# An antibody meets the helical face of a LysM-like domain

The surface this antibody covers is a largely helical patch, bordered by loops and a little strand, that mixes hydrophobic side chains with polar and charged ones. It belongs to a LysM-like peptidoglycan-binding domain-containing protein from Gammaproteobacteria. All structures and binding effects described here are computed, and only experiments could confirm them.

The target sequence: HFSSVVDTPKVSPSETTQGNWQSYQVQTGKTLAQLFRDNNLPVNDVFAMAQVEGSDKPLSNLKAGQEVKIMLDAQGAVTALAIETPENTEVLFSRQNDGSYRREH

The starting antibody, a pair of heavy-chain and light-chain variable domains: VH: EVQLVQSGAEVKKPGSSVKVSCKASGYTFTYRLMHWVRQAPGQGLEWIGYIFPNPGYPKYAQKFQGRVTLTSDKSTSTAYMELSSLRSEDTAVYYCARQSRNSTTIGVWGQGTTVTVSS VL: DIQMTQSPSSLSASVGDRVTITCRASEHIIDEVSWYQQKPGKVPKLLIYNLDSLEEGVPSRFSGSGSGTDFTLTISSLQPEDVATYYCQHYDVSMSTFGQGTRLEIK

Predicted complex (target, then binder):
Amino acid sequence: HFSSVVDTPKVSPSETTQGNWQSYQVQTGKTLAQLFRDNNLPVNDVFAMAQVEGSDKPLSNLKAGQEVKIMLDAQGAVTALAIETPENTEVLFSRQNDGSYRREH
Amino acid sequence: EVQLVQSGAEVKKPGSSVKVSCKASGYTFTYRLMHWVRQAPGQGLEWIGYIFPNPGYPKYAQKFQGRVTLTSDKSTSTAYMELSSLRSEDTAVYYCARQSRNSTTIGVWGQGTTVTVSS
Amino acid sequence: DIQMTQSPSSLSASVGDRVTITCRASEHIIDEVSWYQQKPGKVPKLLIYNLDSLEEGVPSRFSGSGSGTDFTLTISSLQPEDVATYYCQHYDVSMSTFGQGTRLEIK
């Protein structure tokens, strides 16, 4: 019921040299905040992204099995988050220099 | 060490507005969201909304949507709540409250600001 | 918005009693439930967060449990200093709601 990427995300060889993408799957009945807690990621980043998630609320409406990709810098801090929707579109959030987030698409 | 110091008591007439301030110290203001909660005399706690100061757009309880405005000033580490079109039912103690360090729930409360709405 | 309905509205119990306070959510929630204690004349104090996690400095006689729509705060052995009003709260990134409170007294 857990994939190998829930606790030990893989780094793709085709990724750029900027950052370190980690992949997580949303478990049944879990919120994004719970996913962050379970993986020792800062829950405050979830709230910061929620400020800019928009009216379609992709972060608040995650479904079991959706993939969440999280970019970590060398210090382990979150710098970006990407979600693949069931409609095969990507939602992307980027952390700004002041710690706030911007939704890119 | 963490302190939230709120502005003083207010007496207001129906139909007017009130703006309560909340000065934060003892932590990095932009790193934690700030809740606003009120408590009418003899009544329970009622969540108004929150703001993540950096650079946040606020979230409001549906009951207050359209009457409340939450803002913050990063340069003074101060959060503000403005409630308009006041009614007697808005008489309450208004709290600012910072999220807990270890959770997304409320861990640090201001001392409260009494707002009395009377004609 | 999710509504949180607490019961009972008040109760009296003796020192040493096991006390339970119940909170029912209008929709299913997972673990975004917290419990607060408010003593007379004081600001509220967080007891339990994320359903069953004990806040630092809170006595171990307090515990939280529940699932689905039904959630419980338990005091395993009531102490005189536990006289207070207790509130549950649901929260997520878009909203928060408190229960209406339960006033606890010592017989």

Numbering runs sequentially along each chain and follows no antibody scheme.

In the starting model, heavy-chain Leu33, Tyr50, Phe52 and Thr104 and light-chain Val93 gather around the target's Phe47. The heavy chain also hydrogen-bonds to the target's Asn44 and Gln51, while light-chain Asp31 forms a salt bridge with its Arg37. Each variant is built on the current lead and compared with it, beginning with this design.

## The loops bordering the helices

If the binder undergoes heavy-chain R101Q and light-chain I30N, its complex with the target is predicted to form about as readily. Heavy-chain position 101 has no steady contact as either arginine or glutamine. Light-chain Ile30, in CDR-L1, rests against the target's Gly29, whereas asparagine hydrogen-bonds to that glycine's backbone and leans on the target's Gln34. Trading a hydrophobic contact for a polar one may be an even exchange here. The starting design remains the lead.

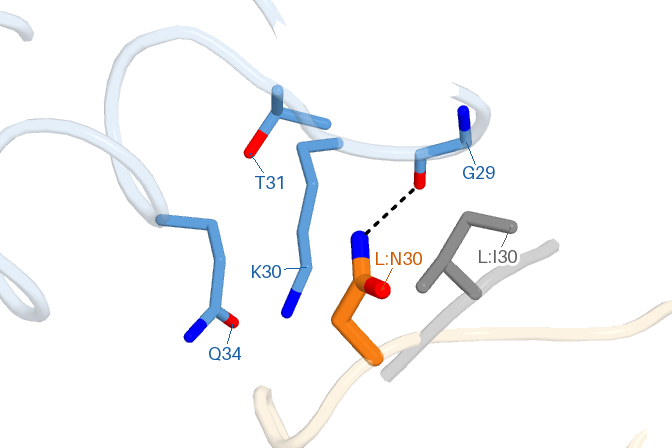
Light-chain I30N beside the target's Gly29, Lys30, Thr31 and Gln34, with the old side chain in gray, the new one in orange and target residues in blue. Only one of the repeated predictions is pictured each time, with dashes for its possible hydrogen bonds; the text counts only contacts that most of the models share.

Next comes heavy-chain N54G with heavy-chain N102R. Predicted binding is diminished by the pair. In the lead, Asn54 of CDR-H2 hydrogen-bonds to the backbone of the target's Asp98 and lies against Asp98 and Ser100, while heavy-chain Asn102 has no steady partner. Glycine has no side chain to do that work, which may be the cost. However, the variant's placement is too uncertain to read contacts from, and neither replacement is isolated. Both are dropped.

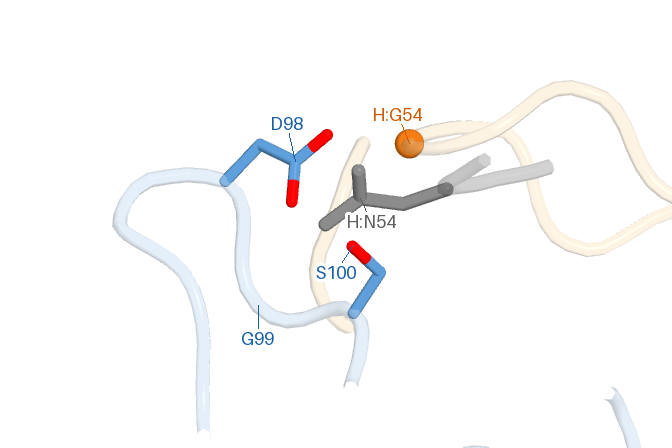
Heavy-chain N54G near the target's Asp98, Gly99 and Ser100.

## Around the target's Phe47 and Gln51

In this binder, heavy-chain R101Q together with light-chain Y91I greatly boosts predicted binding. Neither original residue holds a steady contact. Now the antibody shifts, and light-chain Ile91, in CDR-L3, settles against the target's Phe47, a natural partner for a branched hydrocarbon. Heavy-chain Gln101, in CDR-H3, lies against the target's Pro42 and Asn44 and makes backbone-to-backbone hydrogen bonds with its Val43 and Asn44.

Elsewhere, heavy-chain Tyr31 gains contact with the target's Gly99, and heavy-chain Gln99 gives up its hydrogen bond to the target's Asn44. Since Gln101 found no partner in the first variant, its contacts may depend on the new seating. Both replacements are carried forward in the new lead.

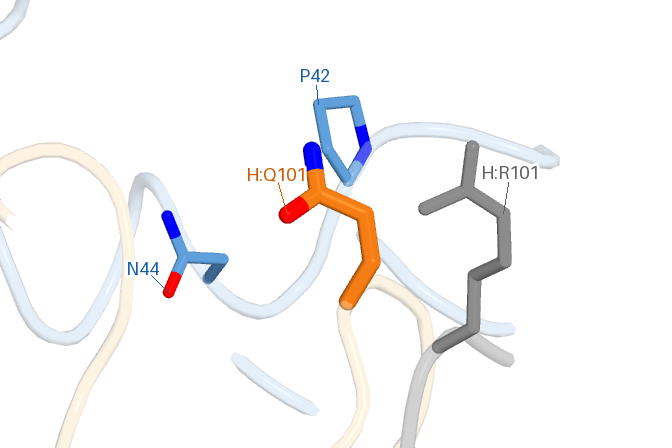
Heavy-chain R101Q with the target's Pro42 and Asn44, the old binder laid onto the new pose.

Judged against the current lead, the heavy-chain Y50R variant's predicted hold on the target is far looser. Both residues touch the target's Phe47, but arginine puts a positive charge where tyrosine offers an aromatic ring, probably a poorer match for this hydrophobic cluster. Heavy-chain Asn54 gains a hydrogen bond to the target's Asp98 backbone, yet heavy-chain Tyr31 loses touch with that residue, and heavy-chain Pro55 and Tyr57 lose their packing and backbone hydrogen bond, respectively, at the target's Gln51. Tyr50 stays.

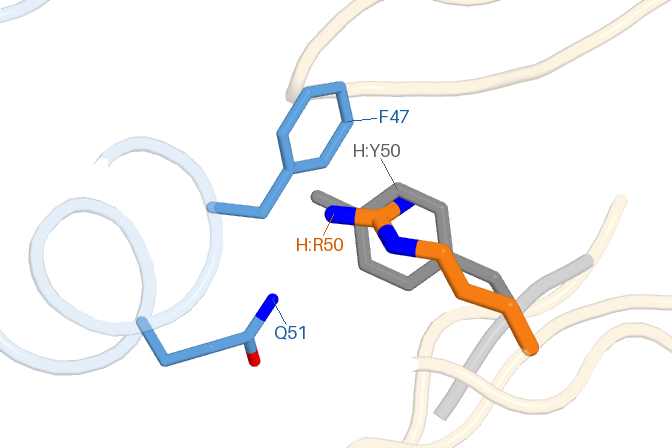
Heavy-chain Y50R beside the target's Phe47 and Gln51.

Applied to the current lead, heavy-chain P58T is predicted to disfavor binding. Pro58 has no steady target contact, and threonine only grazes the target's Gln51, but the antibody moves. Heavy-chain Tyr57 reaches the target's Val52, and heavy-chain Ser100 and Gln101 gain backbone hydrogen bonds to its Asn44. Heavy-chain Tyr31, however, loses its own bond to Asn44 and its contacts with the target's Asp98 and Gly99. Proline restricts the backbone, so it may help by holding CDR-H2 in shape. It is kept.

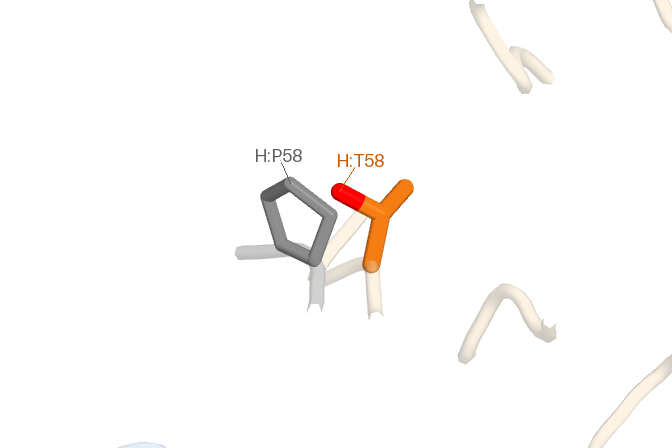
Heavy-chain P58T, with no target residue close enough to be drawn.

## The light chain's contacts

What light-chain E32V does, basically, is leave predicted binding as it was. Glu32 hydrogen-bonds to the target's Thr31 and lies against its Gln34. Valine does neither and merely brushes the target's Arg37, while heavy-chain Pro55 picks up contact with the target's Val52. The glutamate's bond may be worth little because water can satisfy the same polar groups. The lead is unchanged.

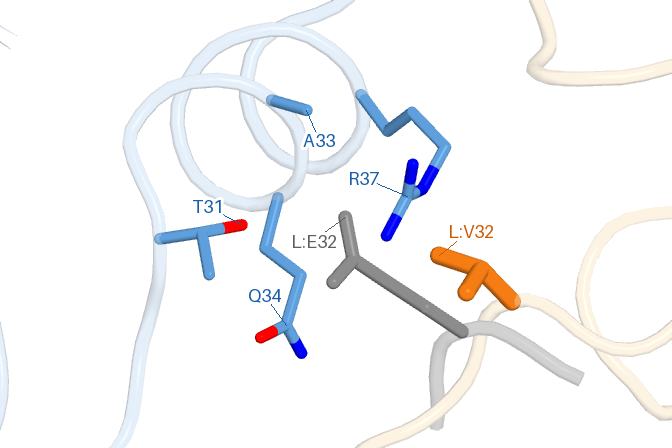
Light-chain E32V near the target's Thr31, Ala33, Gln34 and Arg37.

If the lead undergoes light-chain I91Y, the complex is predicted to form far less readily. The restored tyrosine makes no steady contact, so this position loses its grip on the target's Phe47, and the antibody shifts. Heavy-chain Gln101 leaves the target's Pro42, and heavy-chain Tyr31 leaves its Asp98 and Gly99. Heavy-chain Gln99 regains its bond to the target's Asn44, and heavy-chain Lys59 gains contact with the target's Ala50 and a salt bridge to its Glu53, evidently without making up the loss.

This reversal isolates Ile91 as important when heavy-chain Gln101 is present. Its smaller side chain plausibly allows a seating that tyrosine does not, and it stays.

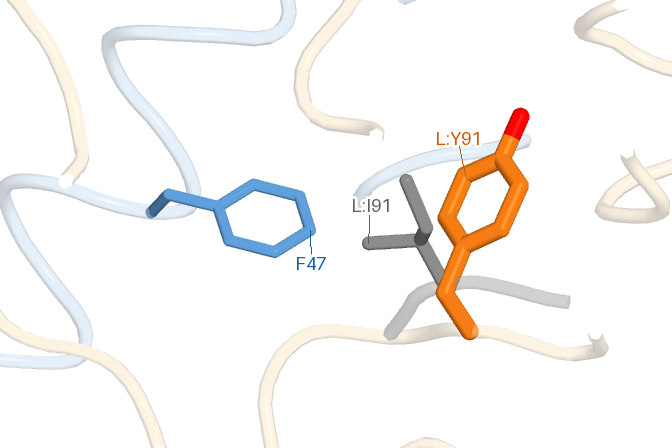
Light-chain I91Y beside the target's Phe47.

## CDR-H1 and the center of the patch

Here heavy-chain R32Q is examined. Predicted binding is sharply diminished by it. Arg32 only skims the target's Asn44, while glutamine hydrogen-bonds to it. Yet heavy-chain Phe52 loses contact with that same asparagine, and heavy-chain Gln101 loses the target's Pro42. Arginine may support the surrounding loops, a reminder that an added hydrogen bond need not improve an interface. Arg32 is retained.

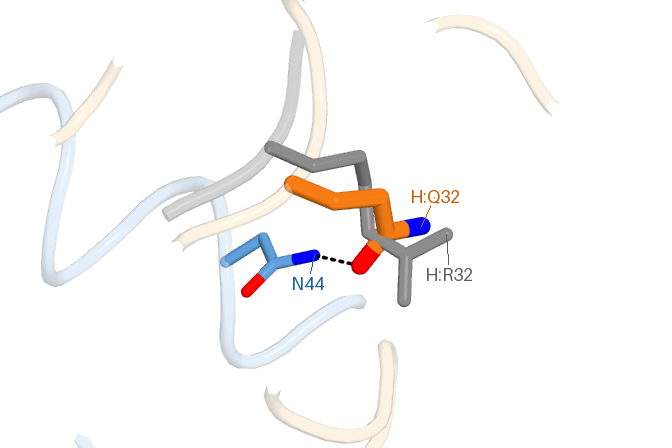
Heavy-chain R32Q beside the target's Asn44.

In this binder, heavy-chain Q99Y with light-chain I91L greatly reduces predicted binding. Both original residues press against the target's Phe47 in the lead. A bulky tyrosine and a differently branched leucine could upset that fit, but the model gives no reliable arrangement for the variant, and either replacement could be responsible. Neither is adopted.

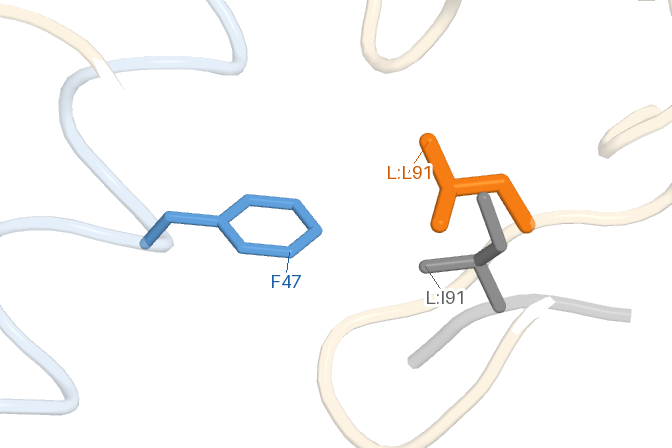
Light-chain I91L with the target's Phe47.

Judged against the current lead, the heavy-chain Y31L variant's predicted hold is firmer. Leucine keeps the backbone hydrogen bond to the target's Asn44 and the contact with its Gly99, while giving up tyrosine's contact with its Asp98. A smaller side chain may sit more comfortably here, though the contacts alone do not explain the gain. This variant becomes the lead.

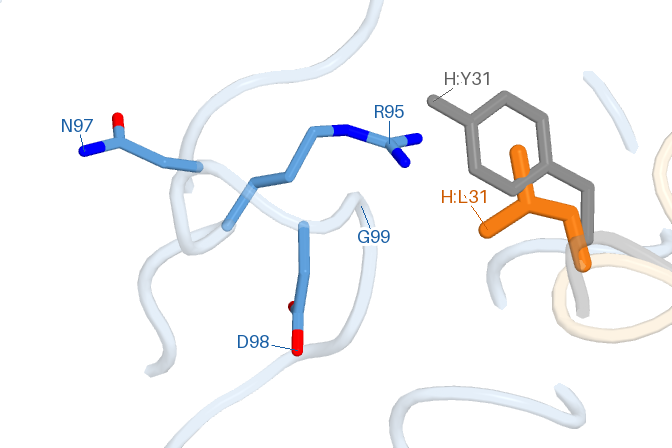
Heavy-chain Y31L near the target's Arg95, Asn97, Asp98 and Gly99.

## Along the rim

Applied to this new lead, light-chain E32V is predicted to be roughly binding-neutral. The glutamate's hydrogen bond to the target's Thr31 and contact with its Gln34 disappear, and valine finds no steady partner. As before, those contacts appear dispensable, but the replacement offers no gain and Glu32 remains.

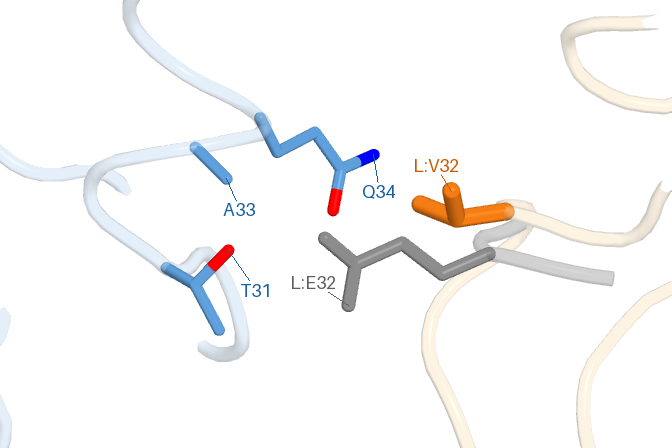
Light-chain E32V near the target's Thr31, Ala33 and Gln34.

What heavy-chain T30N does is leave predicted binding essentially where it was. Neither small polar residue at this CDR-H1 position engages the target steadily, which fits the outcome. The lead keeps threonine.

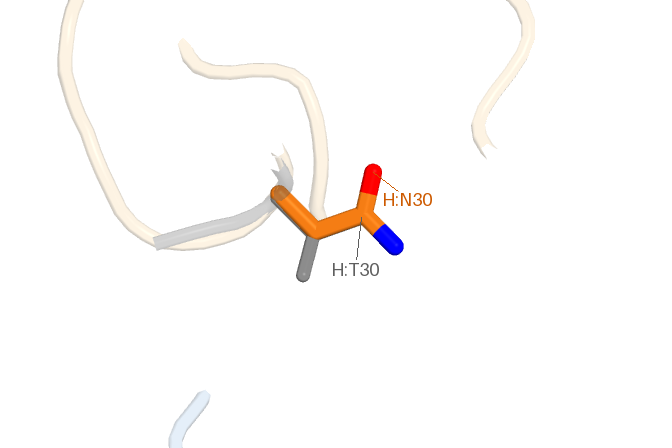
Heavy-chain T30N, with no target residue near enough to show.

## The tip of CDR-H3 and its surroundings

If the lead undergoes heavy-chain N102R and light-chain S96A, the complex is expected to form about as readily. Asn102 lightly touches the target's Arg37, Leu41, Pro42 and Val43, while the longer arginine hydrogen-bonds to the backbone of its Asn40. Light-chain position 96 has no steady contact either way. The pair is not kept, but the tolerance of arginine here suggests that N54G caused the earlier loss.

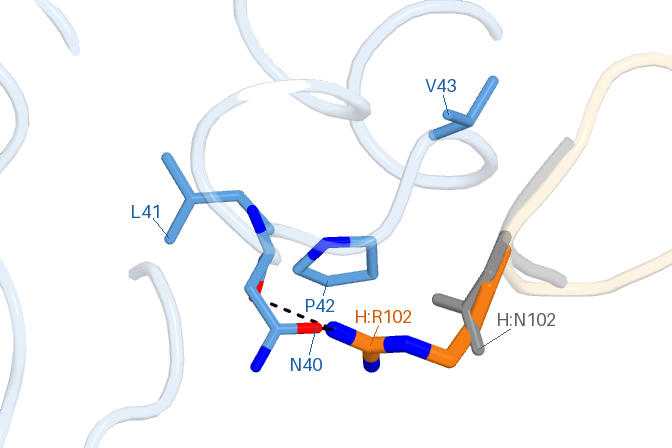
Heavy-chain N102R near the target's Asn40, Leu41, Pro42 and Val43.

Here heavy-chain N54G is examined alongside heavy-chain S103T. Predicted binding is greatly diminished. Glycine forfeits the hydrogen bond from Asn54 to the target's Asp98, while threonine just grazes the target's Val43, as serine does. Heavy-chain Phe52 and Gln101 both lose packing against the target's Asn44. Heavy-chain Pro55 moves from the target's Gln51 to its Ser100, and heavy-chain Tyr50 gains a hydrogen bond to Gln51.

Glycine is again the likelier cause, perhaps through both the lost bond and a more flexible loop, although it is never tested alone. The lead stands.

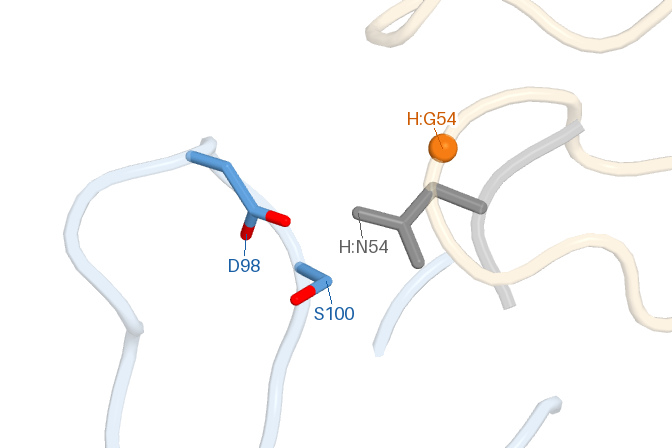
Heavy-chain N54G with the target's Asp98 and Ser100.

In this binder, heavy-chain R32Q with heavy-chain N102Y reduces predicted binding. Gln32 only skims the target's Asn44, much like arginine. Tyr102 turns asparagine's glancing contacts into packing against the target's Asn40, Leu41 and Pro42, while light-chain Glu32 loses contact with the target's Gln34. R32Q is the probable liability, given its earlier result alone, and the tyrosine's own effect is unresolved. Both are set aside.

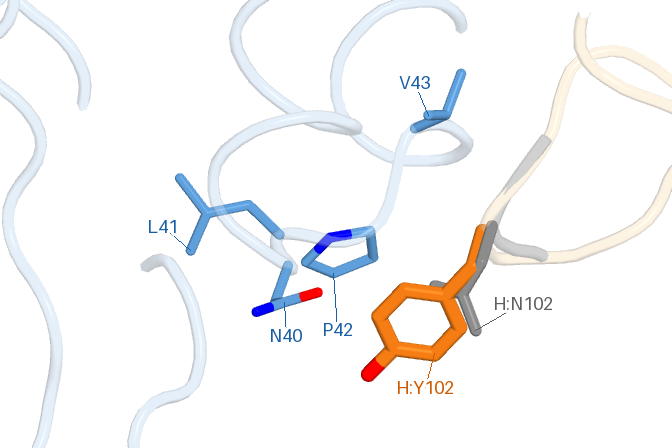
Heavy-chain N102Y against the target's Asn40, Leu41, Pro42 and Val43.

Judged against the current lead, the variant with heavy-chain S103D and light-chain D92N has a predicted hold that is neither firmer nor looser. Where serine brushes the target's Val43, aspartate forms a salt bridge with its Arg37, and light-chain Asn50 gains a hydrogen bond to that arginine. Light-chain position 92 barely reaches the target's Phe47 in either form. The cost of pulling charged groups out of water may offset the new bonds. The lead is unchanged.

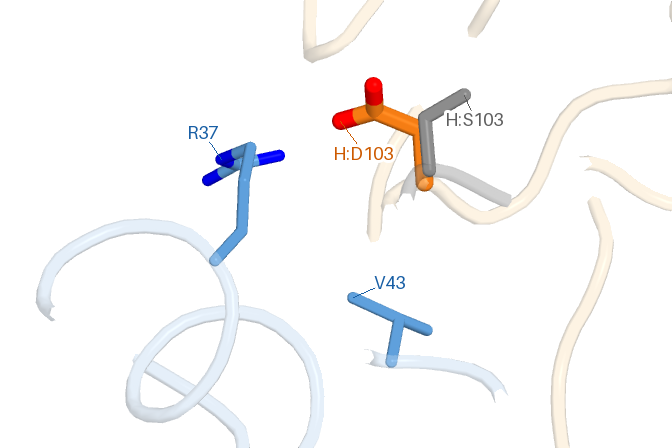
Heavy-chain S103D near the target's Arg37 and Val43.

## What the target asks of a binder

The best design carries heavy-chain Y31L and R101Q and light-chain Y91I. It is predicted to bind far better than the starting antibody, with a confidently modelled interface.

Its sequence: VH: EVQLVQSGAEVKKPGSSVKVSCKASGYTFTLRLMHWVRQAPGQGLEWIGYIFPNPGYPKYAQKFQGRVTLTSDKSTSTAYMELSSLRSEDTAVYYCARQSQNSTTIGVWGQGTTVTVSS VL: DIQMTQSPSSLSASVGDRVTITCRASEHIIDEVSWYQQKPGKVPKLLIYNLDSLEEGVPSRFSGSGSGTDFTLTISSLQPEDVATYYCQHIDVSMSTFGQGTRLEIK

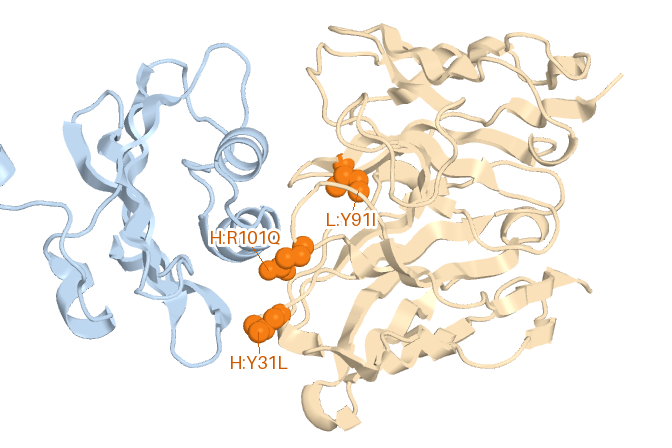
The whole final complex, with the target in pale blue, the binder in pale orange and side chains that differ from the start as orange spheres.

Above all, the predictions favor a close, uncharged fit around the target's Phe47. Heavy-chain Leu33, Tyr50, Phe52, Gln99 and Thr104 and light-chain Ile91 and Val93 supply it. Light-chain position 91 prefers the compact isoleucine to tyrosine, and heavy-chain position 50 prefers its aromatic ring to arginine.

Around that center, the favored design uses the backbone of heavy-chain Gln101 to hydrogen-bond with the target's Val43 and Asn44, and that of heavy-chain Tyr57 to hold its Gln51. Heavy-chain position 31 also bonds to Asn44 through its backbone, and does better as leucine than tyrosine. A polar side chain at heavy-chain position 54, reaching the target's Asp98, appears worth keeping.

The predictions argue against disturbing heavy-chain Arg32 and Pro58, despite their scant contact, and against glycine at heavy-chain position 54. The rim is more forgiving: light-chain Asp31 keeps its salt bridge to the target's Arg37, but variants that add polar bonds nearby bring no clear predicted gain.